A binder for this site on the UPF0102 protein SAMN05216289_12260, from Pseudomonadota, has to satisfy several kinds of chemistry at once. A helix presents hydrophobic side chains next to charged ones, and the nearby loops offer stretches of polar backbone. Covering nonpolar surface is generally favorable, but any polar group cut off from water in the process needs a new partner.

The target sequence is: MRSTGALFEDIALAHAQRDGLQLIARNFNCRFGELDLVMRDRDVVVFLEVRYRRSQGFGGGLDSVSAAKRDRLSKAASLFLQANPALGRQPCRFDVMAIGGTPDSPSIDWRRNAFDTQ

The binder is a nanobody, and it starts as: QVQLVESGGGLVQAGGSLRLSCAASGSVSGIEVMGWYRQAPGKERELVAAIIIETDLTYYADSVKGRFTISRDNAKNTVYLQMNSLKPEDTAVYYCAAQLSGQKELYWGQGTQVTVSS

In silico complex, binder last:
């Protein structure tokens, strides 16, 4: 999978902000990987993974996040929360936003609670 | 290696129109998304509009929706921003940006000044 670039992340950020989410942080790097966007949805901390999918023609919007990627994201999220103790008592979730589609079926496909971390 | 050259900026009265152009050259076949950002004095650079090259999916900031239109000429590797019903708050340096496949960082143009007088 190709890494998602800053412009796609900015599109995703603006799309999430239009839905009322507020930005907490972006591009948090640690030894386990990178968190693309960290957002707030009311009292919930949202870890938003951004993807670009070139070949989405029908039905195949979001690829499942591999078990290895889920593990890395969970560990990175834990480090983020440790570094930001004010957020550590709030519930959190993982979302995936896939930007793509075709000219006939363009899409931004936002899957809330895309996976559990336990 | 991509070079971006903006043109079309200038001084215009409120209610007027301008059309910005961004011509891309160099290794342009890898560009996945292009967009326009703007930066007013003392403010952070913000995404204004974007277009995904393969799908023509467009994004607009809420502040410009309905007034600005992003489009492209694939044969010329050029992206346009048609700005109608301009307001003094649209005054900013406008930057073209492009993101290539597999890269996180953006290529930036030099910027073009847009000044909207009341």

Residues are numbered sequentially along each chain, without an antibody numbering scheme. Every structure and effect described here is a computed prediction that has not been checked by experiment. Each variant is compared with the working design, the best one so far, which at first is the starting nanobody.

The first variant changes S to R at position 101, in CDR3, and predicted affinity stays about the same. The serine hydrogen-bonds to target R54, whereas the arginine brings a positive charge close to that already positive residue. The exchange looks unfavorable, so the contacts do not explain why it is tolerated. The serine stays.

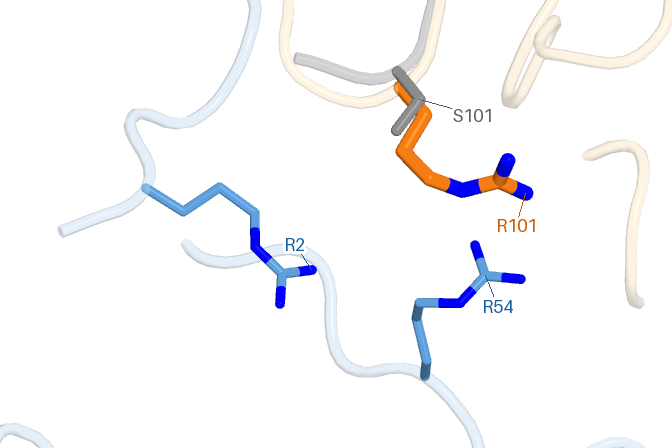
S to R at position 101, with the old side chain in gray, the new one in orange, and target R2 and R54 in blue. Dashes in these pictures mark polar contacts in a single prediction; the text goes by what most predictions agree on, which may be fewer bonds.

Next door, G to L at position 102 decreases predicted affinity. The glycine only grazes target R2 and the leucine rests against it, but binder K104 loses its salt bridge to target E9. The added bulk may shift CDR3 at a cost greater than the new contact repays, and the substitution is dropped.

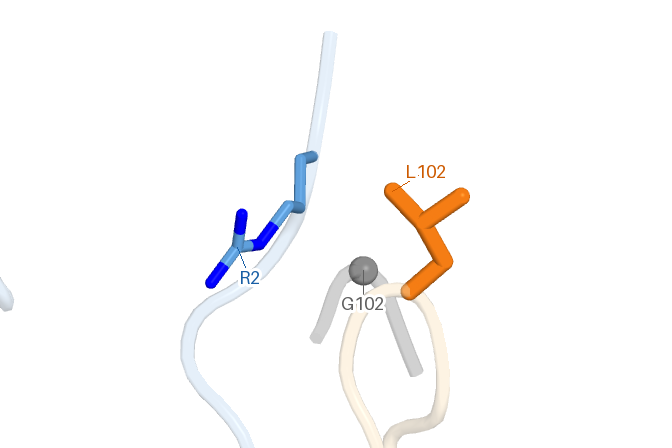
G to L at position 102, shown with target R2.

With K to R at position 104, also in CDR3, predicted affinity is essentially unchanged. Both residues make a backbone hydrogen bond to target A6 and a salt bridge to target E9. Arginine adds packing against target A6 and a hydrogen bond to target N27, but gives up the salt bridge to target E34 and approaches the target's positive R26. Gains and losses plausibly cancel, and lysine is kept.

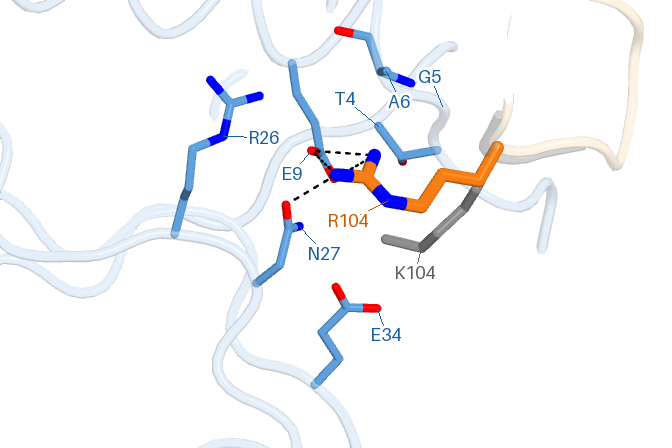
K to R at position 104, with target A6, E9, R26, N27 and E34.

A variant combining E to R at position 54 with Y to N at position 59, both in CDR2, is predicted to bind more weakly. The arginine replaces a hydrogen bond to target Y52 with bonds to the target backbone at R53, R54 and G101. The asparagine still meets target I11 but lacks the tyrosine's contact with target A14. Either change could be responsible, and neither is carried forward.

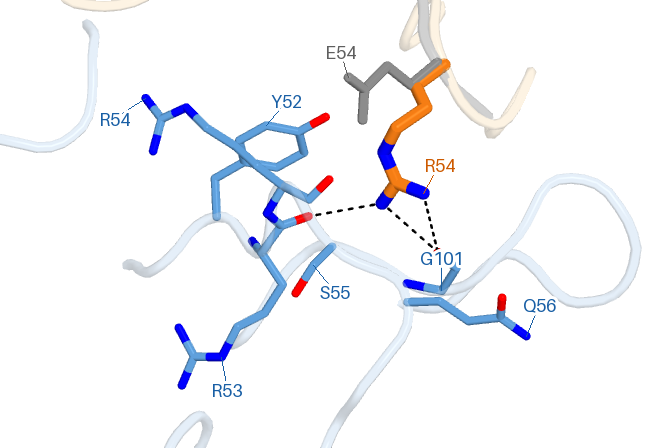
E to R at position 54, with target Y52, R53, R54 and G101.

Pairing V to T at position 33 in CDR1 with I to T at position 52 in CDR2 decreases predicted affinity sharply. In the working design, the valine lies against target L7 and F8, and the isoleucine against target F8 and Y52. The variant cannot be placed reliably on the target, so its contacts are unknown. Hydroxyl groups may suit this hydrophobic patch poorly, though the two effects cannot be separated. Both substitutions are discarded.

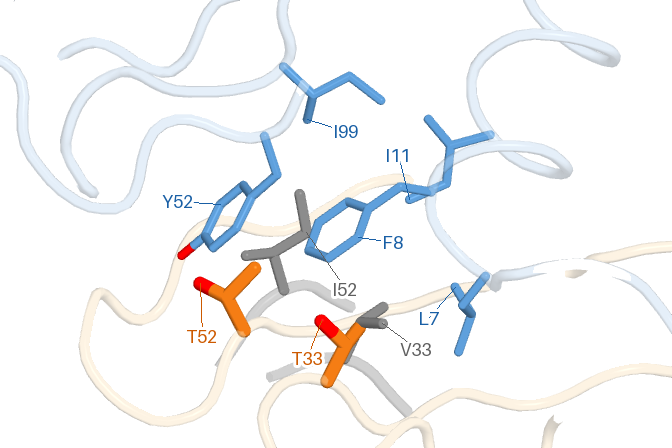
V to T at position 33 and I to T at position 52, with target L7, F8 and Y52.

Changing E to M at position 32, in CDR1, makes little difference to predicted affinity. Methionine forfeits the salt bridge to target R54 but preserves contact with target F8 and Y52, while binder T55 picks up target P103. This suggests that the salt bridge is dispensable, as can happen when water competes for the charges. The working design stands.

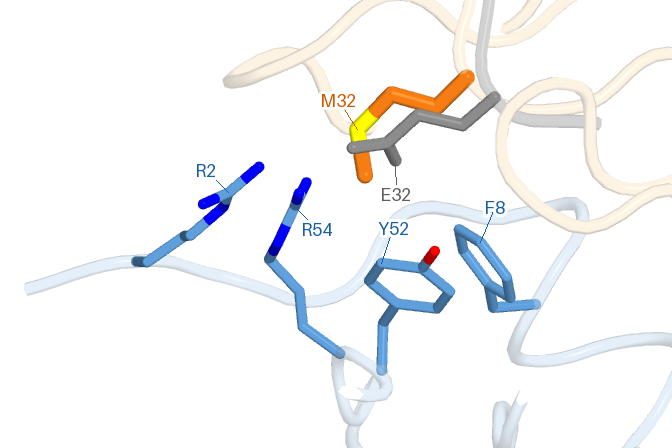
E to M at position 32, with target R2, F8, Y52 and R54.

In CDR3, Q to N at position 99 increases predicted affinity greatly. The glutamine touches target G5, L7 and F8 and hydrogen-bonds to the target backbone at A6, L7 and F8. Asparagine, shorter by a methylene, retains only the G5 contact and the bonds to A6 and L7, so the gain is not a matter of added contacts. The first turn of a helix has unpaired backbone NH groups, and the shorter amide may meet them with better geometry or less strain. This variant becomes the working design.

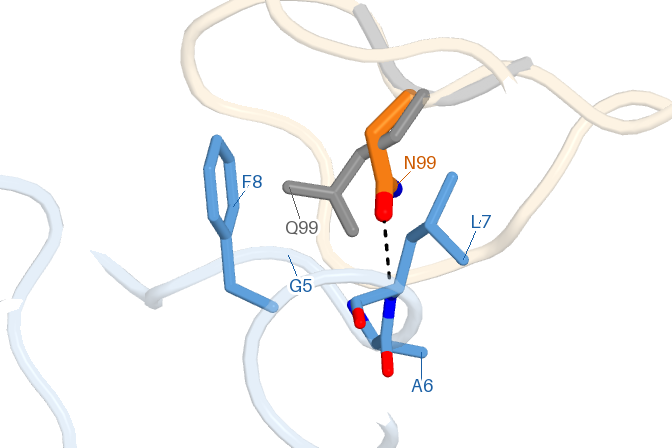
Q to N at position 99, with target G5, A6, L7 and F8.

After M to V at position 34, in CDR1, the nanobody is predicted to bind more weakly. Both residues merely brush target L7, so the contacts offer no explanation. A side chain branched close to the backbone might disturb the nanobody's own packing. Methionine remains.

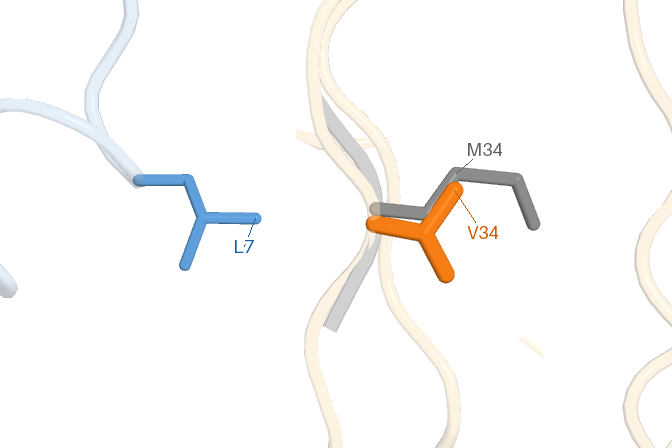
M to V at position 34, shown with target L7.

Predicted affinity holds roughly level with G to D at position 102. The glycine's faint contact with target R2 disappears, as does a hydrogen bond that binder S101 makes to that arginine in the working design. Despite its complementary charge, the aspartate finds no lasting partner. Glycine is retained, although it does not appear essential.

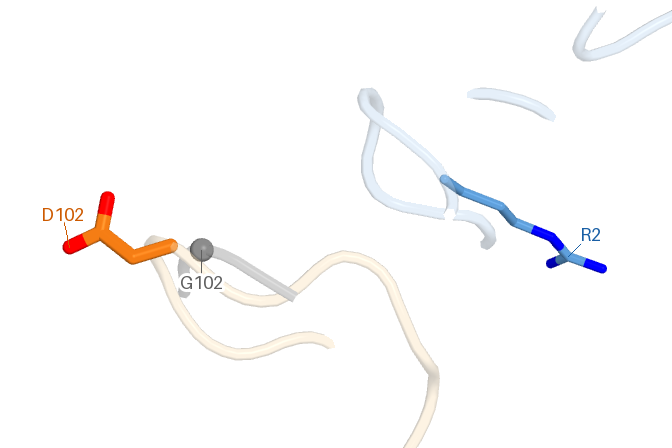
G to D at position 102, shown with target R2.

The substitution M to F at position 34 leaves predicted affinity much as it was. Phenylalanine also scarcely reaches target L7, and target R2 loses its salt bridge with binder E32 and its hydrogen bond with binder S101. Taken with the valine result, this hints that the position accepts a large side chain more readily than a short, branched one. The change is not adopted.

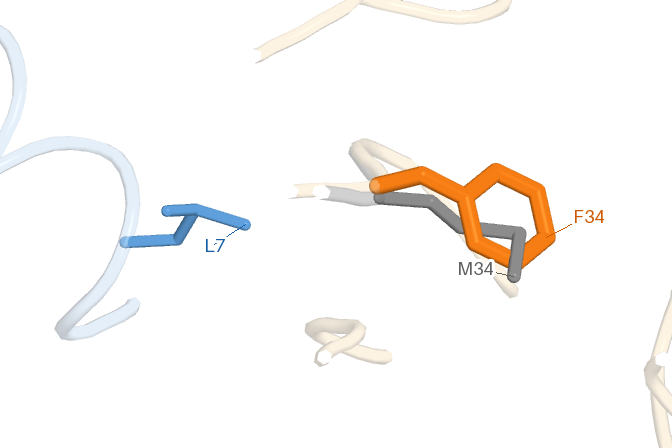
M to F at position 34, shown with target L7.

Together, D to G at position 56 and L to F at position 57, in CDR2, give a variant predicted to bind more tightly. The aspartate has no stable contact, and the glycine only skims target P106. The leucine meets target G100 and S107, while the phenylalanine also covers target I99, P106 and I108. Broader hydrophobic contact is an attractive explanation, but the glycine could contribute by removing a charge or relaxing the loop. Both enter the working design.

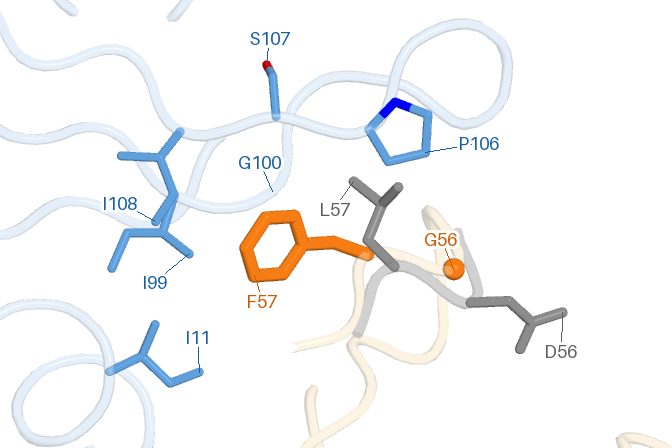
D to G at position 56 and L to F at position 57, with target I99, G100, P106, S107 and I108.

When N to S at position 99 accompanies K to N at position 104, predicted affinity decreases steeply. The serine loses the hydrogen bonds to the backbone of target A6 and L7. The new asparagine bonds to target S3, in place of the lysine's links to target A6, E9, N27 and E34. Binder I52 and E54 also let go of target Y52. CDR3 appears to lose its polar anchoring, but neither substitution can be singled out, and both are set aside.

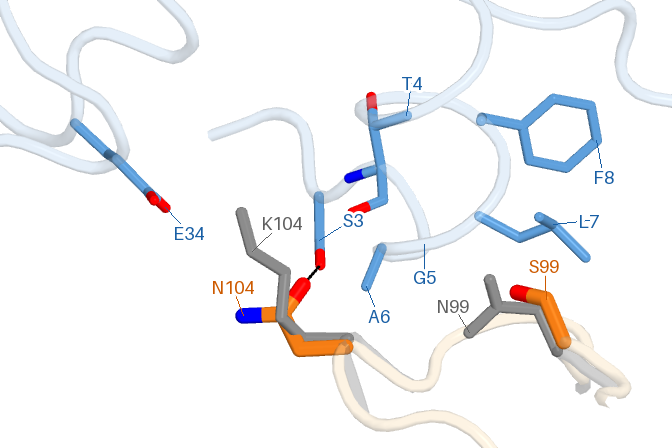
N to S at position 99 and K to N at position 104, with target S3, A6, L7 and E34.

In CDR2, I to V at position 52 increases predicted affinity. Isoleucine contacts target F8, Y52 and I99, whereas valine contacts target Y52 and G100. Binder T55 gains contact with target G101, and binder E32 loses its salt bridge to target R54. A smaller side chain that is still hydrophobic may let CDR2 settle against the target loop. The valine is carried forward.

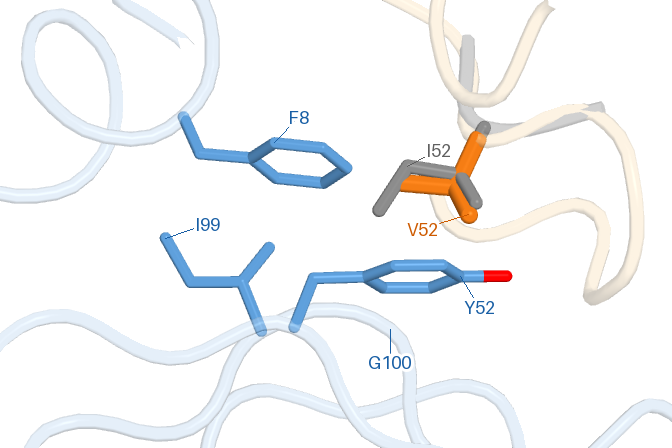
I to V at position 52, with target F8, Y52, I99 and G100.

A variant with Y to L at position 59 is predicted to bind about as tightly as the working design. Leucine keeps the contact with target I11 and trades target A14 for H15. Meanwhile, target L7 gains contact with binder N99 and loses it with binder L47. Either side chain seems able to cover this part of the helix, and tyrosine stays.

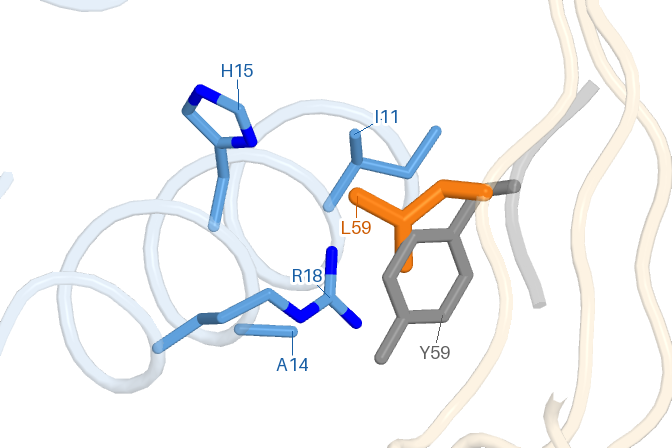
Y to L at position 59, with target I11, A14, H15 and R18.

Substituting N to I at position 99 brings a large decrease in predicted affinity. Isoleucine sits against target L7 and F8, but its side chain cannot hydrogen-bond to the helix backbone. Binder K104 also loses its links to target E9, N27 and E34. Hydrophobic contact is apparently a poor replacement for this polar network, so asparagine is kept.

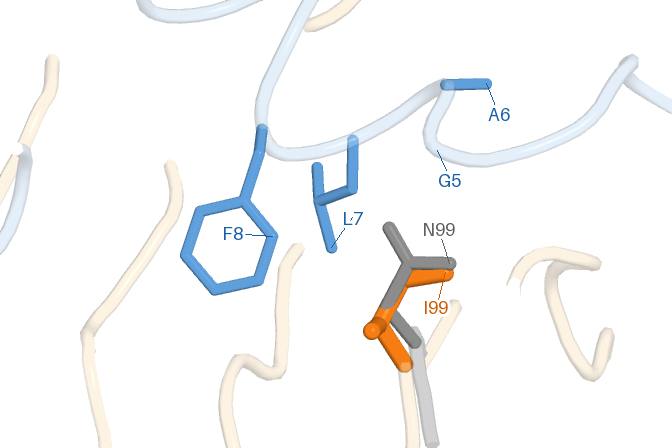
N to I at position 99, with target G5, A6, L7 and F8.

With F to Q at position 57, predicted affinity decreases. Glutamine still meets target G100 and S107 but leaves target I99, P106 and I108, and binder V52 and T55 lose their hold on target G100. New polar links, from binder E32 to target R54 and from binder E54 to target S55, seem not to compensate. Since binder G56 is unchanged, this supports a role for the phenylalanine itself, which is retained.

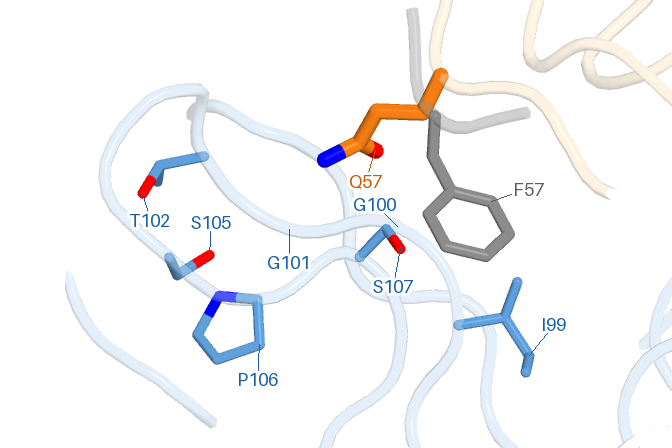
F to Q at position 57, with target I99, G100, P106 and S107.

The variant carrying F to T at position 57 is predicted to bind more weakly. Threonine reaches only target T102 and P106, and binder V52 and T55 again part from target G100. Binder E32, V52 and Y59 gain contacts with target R54, F8 and I99, respectively, but these apparently do not make up for the missing ring. The working design is unchanged.

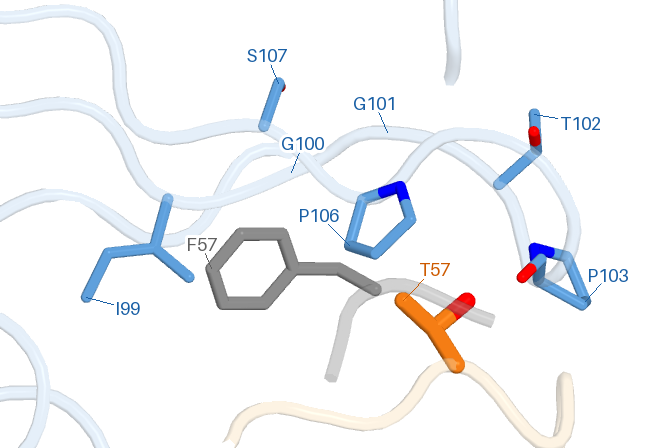
F to T at position 57, with target I99, G100, T102, P106 and S107.

The best design overall carries I to V at position 52, D to G at position 56, L to F at position 57 and Q to N at position 99. It is predicted to bind far more tightly than the starting nanobody.

Its sequence is: QVQLVESGGGLVQAGGSLRLSCAASGSVSGIEVMGWYRQAPGKERELVAAIVIETGFTYYADSVKGRFTISRDNAKNTVYLQMNSLKPEDTAVYYCAANLSGQKELYWGQGTQVTVSS

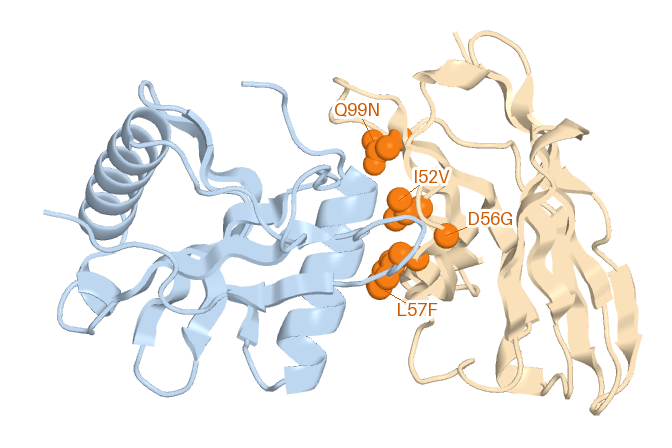
The final complex, with the target in pale blue, the binder in pale orange and the side chains that differ from the start as orange spheres.

The predictions favor a binder that meets the start of the target helix with precisely placed polar groups. At binder position 99, asparagine does much better than the longer glutamine or the nonpolar isoleucine. Position 104 suits a long, positive side chain, lysine or arginine, that can reach target E9.

Elsewhere, they favor well-fitted hydrophobic contact. Binder V33, Y37, L47, A50 and L106 cover the helix around target L7, F8 and I11, with tyrosine or leucine at position 59 extending the patch. In CDR2, the preference is for valine at position 52 and, alongside G56, a phenylalanine at position 57 that spans target I99, P106 and I108. Binder positions 32 and 101 tolerate the substitutions tried. The changes to avoid are polar residues at 57, valine at 34, leucine at 102, and three pairings: threonines at 33 and 52, arginine at 54 with asparagine at 59, and serine at 99 with asparagine at 104.